An arginine on a helix of the target, a methyltransferase from Gammaproteobacteria, stood out at this site: the starting nanobody met it with a salt bridge, hydrophobic packing and hydrogen bonds to its backbone. Structures and outcomes alike were computed, not measured, so read every binding effect as a prediction.

Target: MSEQAKYLGQNKIVLSKGDIIDKELFHLVSDIIERYIPNPNQAHFLDVGGGNGSYADKLIGRYPGCQVTIVDPDENALNENNPNSRKNLIQAHYQSFDCFFKYDLIHFNWVLNHFVAPTYSKTHDLQLKGLKDAYDMLAPEGIVVIFENLYEGTDHSNIPGKRIYQLTSSTLIKTLIAKLGSNNAGVGVCFNSELFWREQLIKAGFSSVFSAHCYDFGNLNPIKKWLLGIENQRVGMIVGVKSD

Starting nanobody: QVQLQESGGGLVQAGGSLRLSCTTSGFTSNNYILSWFRQAPGEEREFVGEINVRRGNTRYADSVKGRFTISRDNAKNTFYLQMNSLKTEDTAVYYCARLNLAGRFSFGLEGLNPWGQGTQVTVSS

Co-folded model of the target and the binder:
């Protein structure tokens, strides 16, 4: 939550609805869970950046016997969780999170776009590393589910995400350097195309990769769309299945 | 060549039972999902149920849950859809299909290839 306050300009680019798992999206992800996880009531879920636990509470409501670990660096968000013996709250950055057991499913709900480094190339390396770490933390035959705002230019190019990264990264880095100094929090955001996320999942080792269209969004005016090179913007779900 | 063929359809009175078969050939692995769909006249195909062949778990549409059951024969080349407590709303052509996970996927019909020819189920009042 404090990370999103730092990105007020990007909130105008990203629709507020696009960051919420509503009934429709939860039905979609629960279909995936029940397709691939034989006993969800005994499953272990990792909710990366799960904040106040609203998504974890939906998982527990649907699968009362499950366990959910939430990893989030934001102490204030974690303190807003409803108490539940089925939730394990860990205050940490996902990148430095110590894991000693395997998960059946790892959720990245609008999280990977915040895996940002000082250069675009290193940002993509950080995002890929996040997926490789998820692969290693998954039990055999486990799955990863990603919800993201997908941005595509001409010929499904990744240009809009790059421009958004350059704009948000440049502004926020200058502000942080002048005001706060050595804050390690990610500055800026990096959105990507559907094809990019599918390719990263393949590179991370997932052998079965698929995606679904969730809904289109676009409250940006045409001038901003043209400047960012946006031809299409939508929420998508991308799934990676770990096979033996 | 991968092929699917449905059989076992027919006319049945409401409250009755019917068992459909889906015979498969040309499949070289057990890592797929076999799905049942149905299509009433003038409507789009709708999901009925599926089996994850390798993992064994099944999933059903809410409209048929508790009444329909998917199973497989011992020779592992025929799948069954057992339909109990049939209603007139169950009248449709029933299809089986393999869920293709390659390429772009949605939870509609685009990922399902191949399809069988279908078998008619008619439930009379």
């Amino acid at each position: 939550m404090s990370e999103q306050a730092k990105y007020l300009g990007q909130n105008k680019i990203v629709l507020s609805k696009g960051d919420i798992i509503d009934k429709e999206l939860f039905h979609l992800v629960s279909d995936i869970i029940e397709r691939y996880i034989p006993n969800p009531n005994q499953a272990h879920f990792l909710d990366v950046g799960g904040g106040n636990g609203s998504y974890a509470d939906k998982l527990i409501g649907r699968y009362p016997g499950c366990q959910v670990t939430i990893v989030d660096p934001d102490e204030n968000a974690l303190n807003e969780n409803n108490p539940n013996s089925r939730k394990n709250l860990i205050q940490a950055h996902y990148q430095s999170f110590d894991c000693f057991f395997k998960y059946d499913l790892i959720h990245f709900n609008w999280v990977l776009n915040h895996f940002v480094a000082p250069t675009y190339s290193k940002t993509h390396d950080l995002q890929l590393k996040g997926l490789k770490d998820a692969y290693d933390m998954l039990a055999p035959e486990g799955i990863v589910v990603i919800f993201e705002n997908l941005y595509e230019g001409t010929d499904h190019s990744n240009i809009p995400g790059k421009r958004i990264y350059q704009l948000t990264s440049s502004t926020l880095i200058k502000t942080l350097i002048a005001k706060l100094g050595s804050n390690n929090a990610g500055v800026g955001v990096c959105f990507n195309s559907e094809l990019f996320w599918r390719e990263q999942l393949i590179k991370a080792g997932f052998s079965s990769v698929f995606s679904a269209h969730c809904y289109d969004f676009g409250n940006l005016n045409p001038i901003k769309k043209w400047l960012l090179g946006i031809e299409n913007q939508r929420v998508g779900m991308i799934v990676g299945v770990k096979s033996d | 060549q991968v092929q699917l063929q449905e059989s076992g359809g027919g006319l049945v009175q409401a409250g009755g039972s019917l068992r459909l078969s889906c015979t498969t050939s040309g499949f070289t692995s057990n890592n797929y999902i076999l799905s049942w769909f149905r299509q009433a006249p003038g409507e789009e195909r709708e999901f009925v149920g599926e089996i994850n062949v390798r993992r064994g778990n099944t999933r059903y549409a809410d409209s048929v849950k508790g009444r329909f059951t998917i199973s497989r024969d011992n020779a592992k080349n025929t799948f069954y859809l057992q339909m109990n407590s049939l209603k007139t709303e169950d009248t449709a052509v029933y299809y089986c299909a393999r869920l293709n996970l390659a390429g772009r996927f949605s939870f509609g019909l685009e990922g399902l290839n191949p399809w069988g020819q279908g078998t008619q189920v008619t439930v009379s009042s």

That residue was target Arg35, with numbering sequential along each chain. Each design was built on and compared with the template, the best design so far.

## Design 1: R55T, L101I

R55T in CDR2 with L101I in CDR3 was far inferior by the score. Binder Arg55 had formed a salt bridge with target Glu141 and hydrogen bonds to the Tyr36 and Glu141 backbones, while Leu101 lay against target Tyr36 and Phe210. No reliable complex emerged; threonine may have lacked the necessary reach and charge.

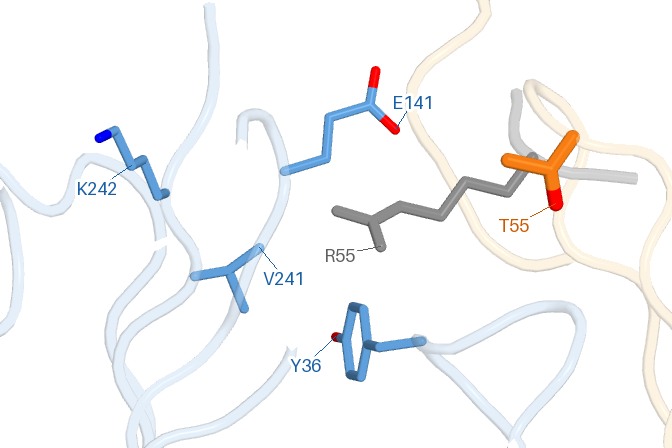
R55T is overlaid on the template's pose near target Tyr36 and Glu141, with the old side chain gray, the new orange and target residues blue. The close-ups each come from a single predicted structure, whose polar contacts are dashed; the discussion ignores those that don't recur across predictions.

## Design 2: I33P, R59F

Pairing I33P in CDR1 with R59F in CDR2 proved far inferior by the score. Binder Ile33 had rested against target Arg35, and Arg59 had paired with target Asp31. The binding mode became uncertain. Proline could have distorted the backbone, and phenylalanine offered no charge for the acidic helix.

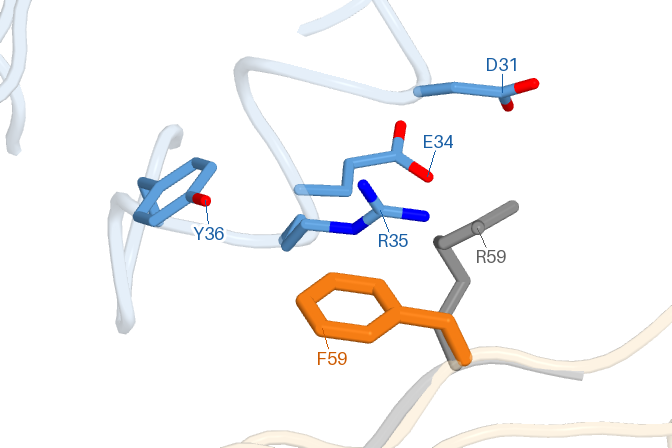
R59F is overlaid on the template's pose beside target Asp31, Glu34 and Arg35.

## Design 3: R55Y, L101V

By the score, R55Y with L101V was far inferior, and the nanobody could not be placed reliably. Tyrosine could not reproduce the salt bridge to target Glu141, and the shorter valine may have fallen short of target Phe210.

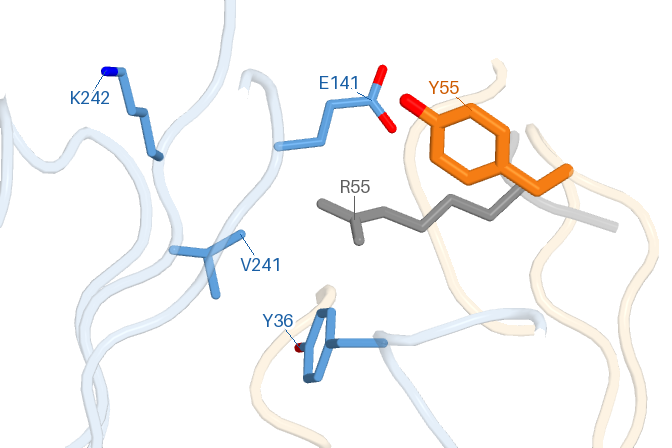
R55Y is overlaid on the template's pose near target Tyr36 and Glu141.

## Design 4: R55N, F105W

The replacements R55N and F105W gave a far inferior design by the score. In CDR3, Phe105 had leaned on target Phe210 and shared a backbone hydrogen bond with target Ser211. Without a trustworthy pose, crowding by tryptophan and loss of arginine's charge were both plausible causes.

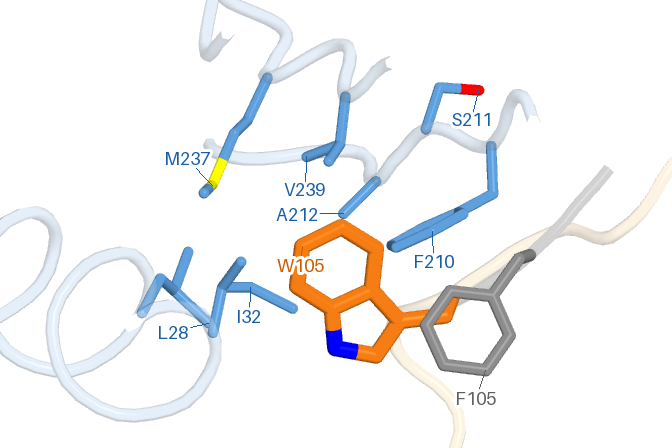
F105W is shown among target Leu28, Phe210, Ser211 and Ala212.

## Design 5: I33Y, R54L

With I33Y and R54L, the design was far inferior by the score and its placement unclear. Leucine removed the CDR2 charge that had paired with target Glu141, while tyrosine may have been too bulky beside target Arg35.

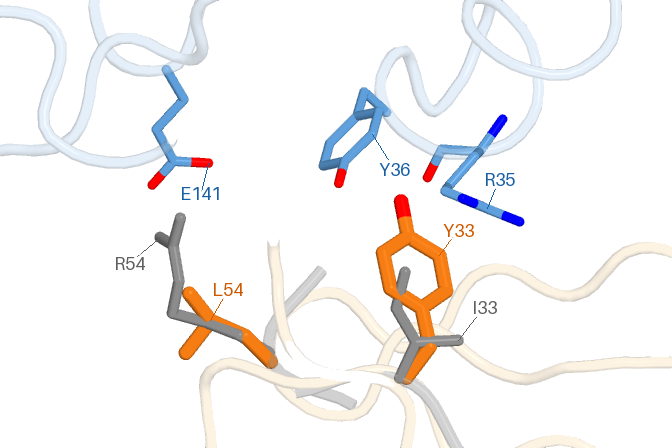
I33Y and R54L are overlaid on the template's pose near target Arg35, Tyr36 and Glu141.

## Design 6: N52L, L112Y

N52L in CDR2 with L112Y in CDR3 was superior by the score and became the template. Binder position 52 traded a hydrogen bond to the target's Arg35 backbone for packing against Tyr36. Binder Leu112 had lacked a consistent partner, whereas tyrosine hydrogen-bonded to Arg35. Either contact could have helped.

Nearby, binder Arg54 switched from target Glu141 to Asp244, which also paired with binder Arg55, and binder Asn57 lost its contacts with target Glu34 and Pro38.

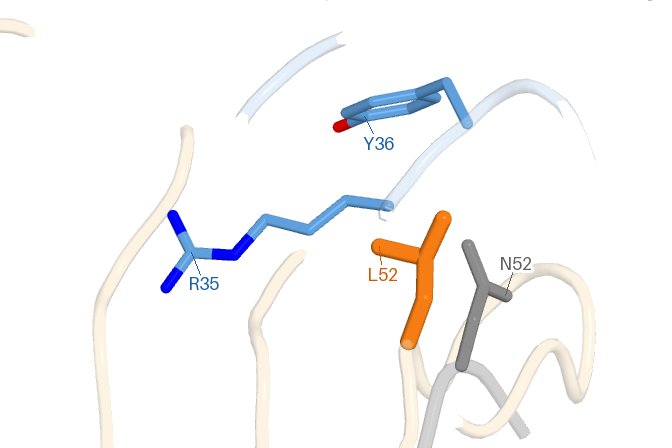
N52L is shown beside target Arg35 and Tyr36.

## Design 7: N57W, L101W

Introducing N57W and L101W left the design far inferior to the new template by the score. Asn57 in CDR2 had hydrogen-bonded to the target's Arg35 backbone, and binder Leu101 had touched target Phe210. No dependable pose resulted, perhaps because the large rings did not fit.

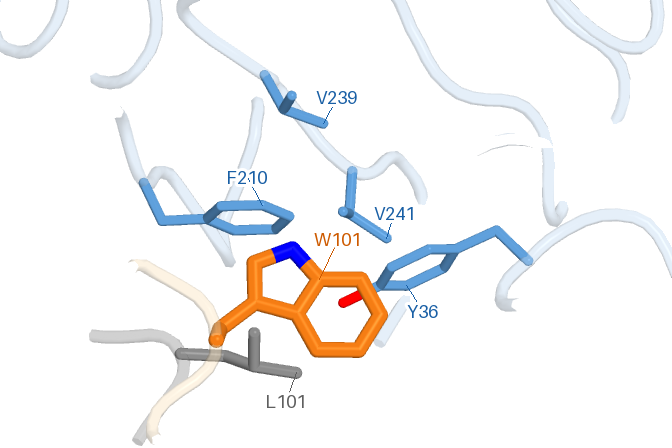
L101W is overlaid on the template's pose near target Tyr36, Phe210 and Val241.

## Design 8: R54K, A102D

R54K with A102D was far superior by the score, and both were carried forward. Lysine preserved arginine's packing and salt bridge with target Asp244. In CDR3, Ala102 had grazed target Val209; aspartate also brushed target Arg198, to which binder Gly103 gained a backbone hydrogen bond. Negative charge near Arg198 may have helped settle the loop, though these modest changes did not fully explain so large a gain.

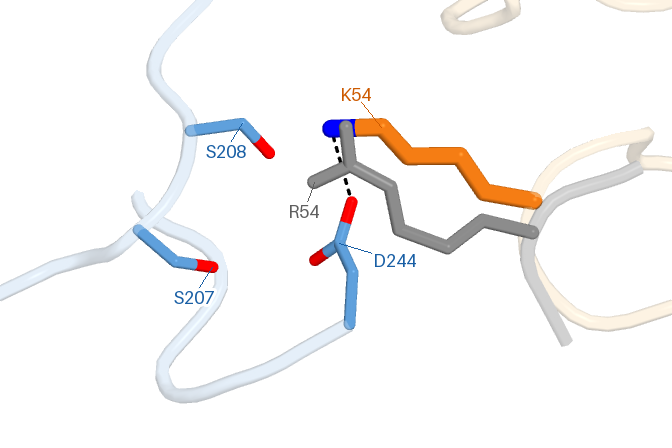
R54K is shown with target Ser208 and Asp244.

## Design 9: E50W, F105N

The design carrying E50W and F105N was far inferior by the score and lacked a credible pose. Tryptophan removed the CDR2 carboxylate that had paired with target Arg35. Asparagine, small and polar, seemed a poor substitute for a ring lying across target Phe210, Ser211 and Ala212.

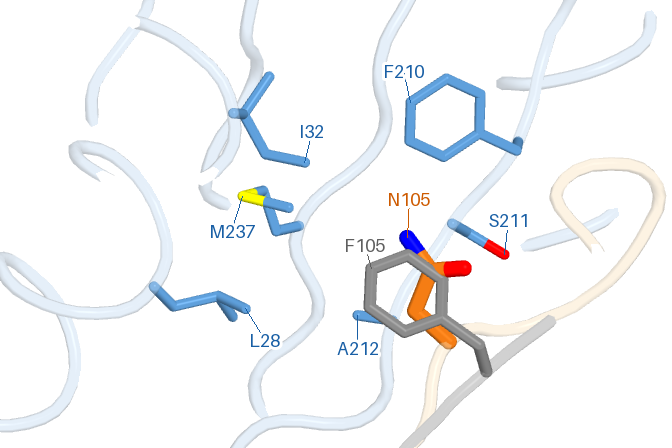
F105N is overlaid on the template's pose near target Phe210, Ser211 and Ala212.

## Design 10: R59Q, G103L

Together, R59Q and G103L were far inferior by the score. Binder Arg59 had formed salt bridges with target Asp31 and Glu34, which neutral glutamine could not retain. The binder's Gly103 backbone had bonded to target Arg198 and Ser211, possibly leaving no room for a side chain. The new arrangement remained unresolved.

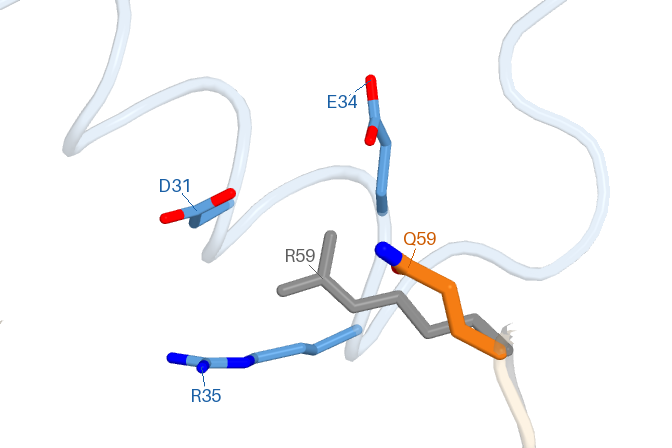
R59Q is overlaid on the template's pose beside target Asp31, Glu34 and Arg35.

## Design 11: E50D, R104K

E50D with R104K came out inferior by the score. Both kept their salt bridges, Asp50 with target Arg35 and Lys104 in CDR3 with target Glu194. However, binder Arg59 lost its bridge to target Glu34, and Gly103 its bond to target Arg198. The shorter side chains may have held their partners at the cost of shifting other contacts.

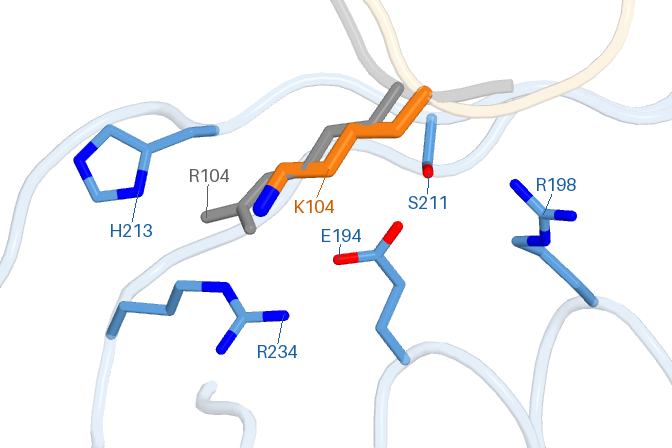
R104K is shown near target Glu194, Arg198 and Arg234.

## Design 12: R104T, F107L

R104T and F107L, both in CDR3, yielded a design superior by the score, which became the template. Threonine exchanged the salt bridge with target Glu194 for a hydrogen bond, nestled against Ser211, Ala212 and His213, and removed a positive charge near target Arg234.

Binder Leu107 kept phenylalanine's contact with target Leu28 and added Glu24 and Cys214, while binder Phe105 gained a backbone bond to His213. Closer strand pairing and less repulsion may both have contributed.

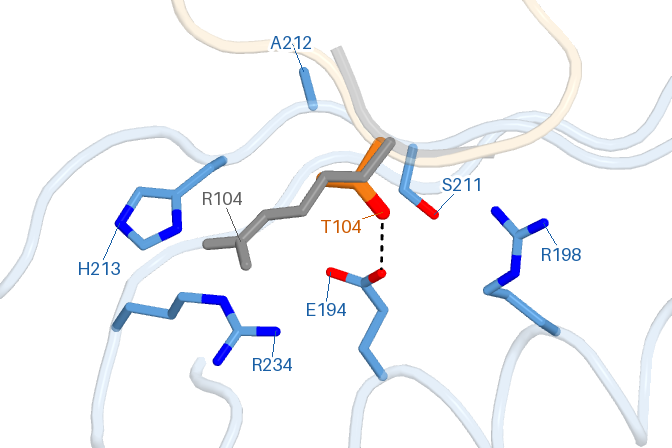
R104T is shown with target Glu194, Ser211, His213 and Arg234.

## Design 13: R59H, F105I

By the score, combining R59H and F105I was far inferior. Histidine made no lasting contact where arginine had bridged target Asp31 and Glu34. Isoleucine still touched target Phe210 and Ala212 but lost packing with Leu28 and Ser211, along with the His213 backbone bond. Neighboring CDR3 contacts also thinned, suggesting a looser fit along both helix and strand.

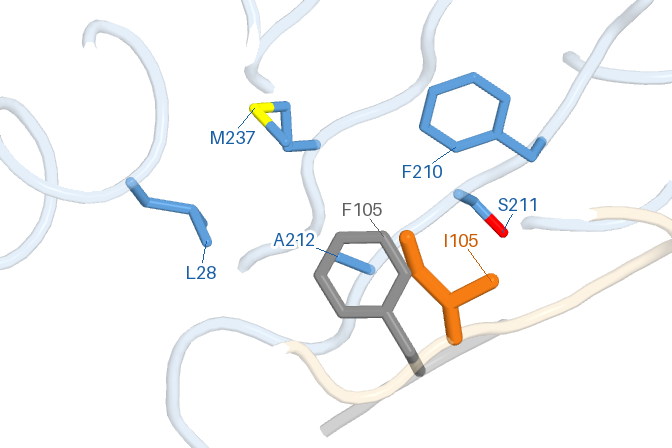
F105I is shown among target Leu28, Phe210 and Ala212.

## Design 14: R55K, Y112N

R55K with Y112N proved far inferior by the score, with no convincing complex. Binder Arg55 had bonded to the backbones of target Tyr36, Glu141 and Ser243, a network that lysine's single amino group probably could not span. Asparagine may also have been too short to keep tyrosine's bond to target Arg35.

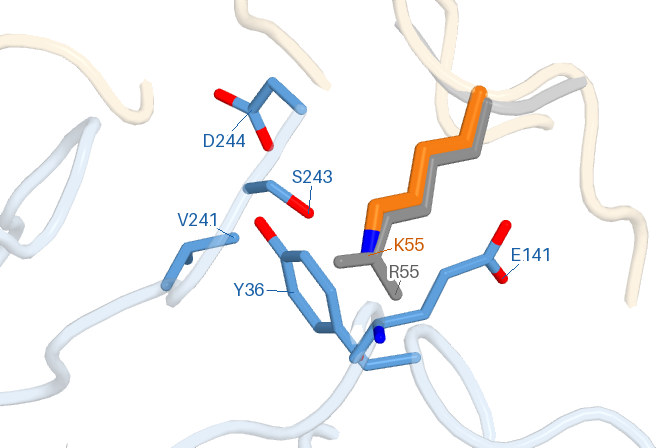
R55K is overlaid on the template's pose near target Tyr36, Glu141 and Ser243.

## Design 15: T104H, L107Y

The pair T104H and L107Y was inferior by the score. Histidine kept the bond to target Glu194 but gave up packing against Ser211 and Ala212. Tyrosine added bonds to the backbones of target Glu24 and His213 yet lost Cys214, and binder Phe105 parted from target Leu28. The added hydrogen bonds apparently did not repay the lost packing.

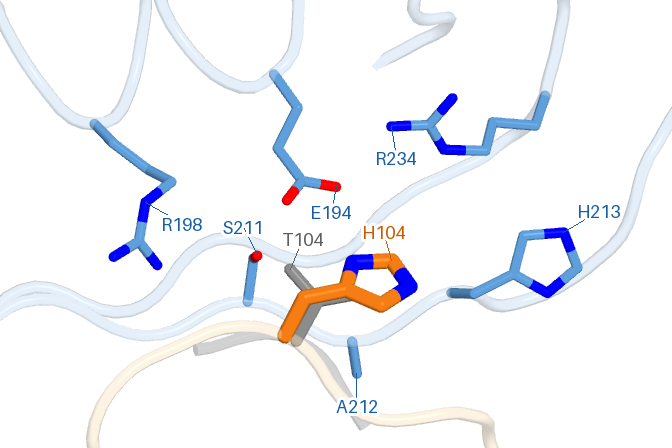
T104H is shown near target Glu194, Ser211, Ala212 and His213.

## What the predictions favored

Design 12 was the overall best, far superior to the start by the score, with a confidently modeled interface. It carried N52L, R54K, A102D, R104T, F107L and L112Y.

Final nanobody: QVQLQESGGGLVQAGGSLRLSCTTSGFTSNNYILSWFRQAPGEEREFVGEILVKRGNTRYADSVKGRFTISRDNAKNTFYLQMNSLKTEDTAVYYCARLNLDGTFSLGLEGYNPWGQGTQVTVSS

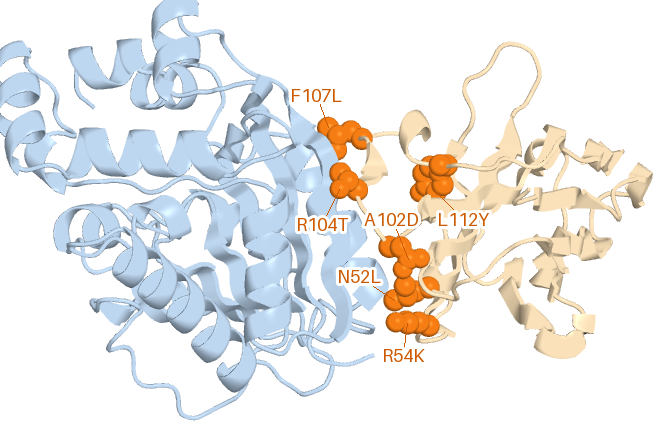
The final complex shows the target in pale blue and the binder in pale orange, with side chains that differ from the start as orange spheres.

Because replacements came in pairs, individual preferences remained inferences. Around target Arg35 and Tyr36, the predictions favored a binder with acidic Glu50, aliphatic Ile33 and Leu52, and hydrogen-bonding Asn57 and Tyr112. They also favored Arg59 facing target Asp31 and Glu34, Lys54 facing target Asp244, and Arg55 reaching the target's backbone.

Along the target's Phe210 strand, they favored a close-fitting CDR3: leucine at 101 and 107, aspartate at 102, glycine at 103, small polar threonine at 104 and phenylalanine at 105. They argued against replacing binder Arg55, Arg59 or Phe105, shortening Glu50, or adding bulk where the nanobody already lay against the target.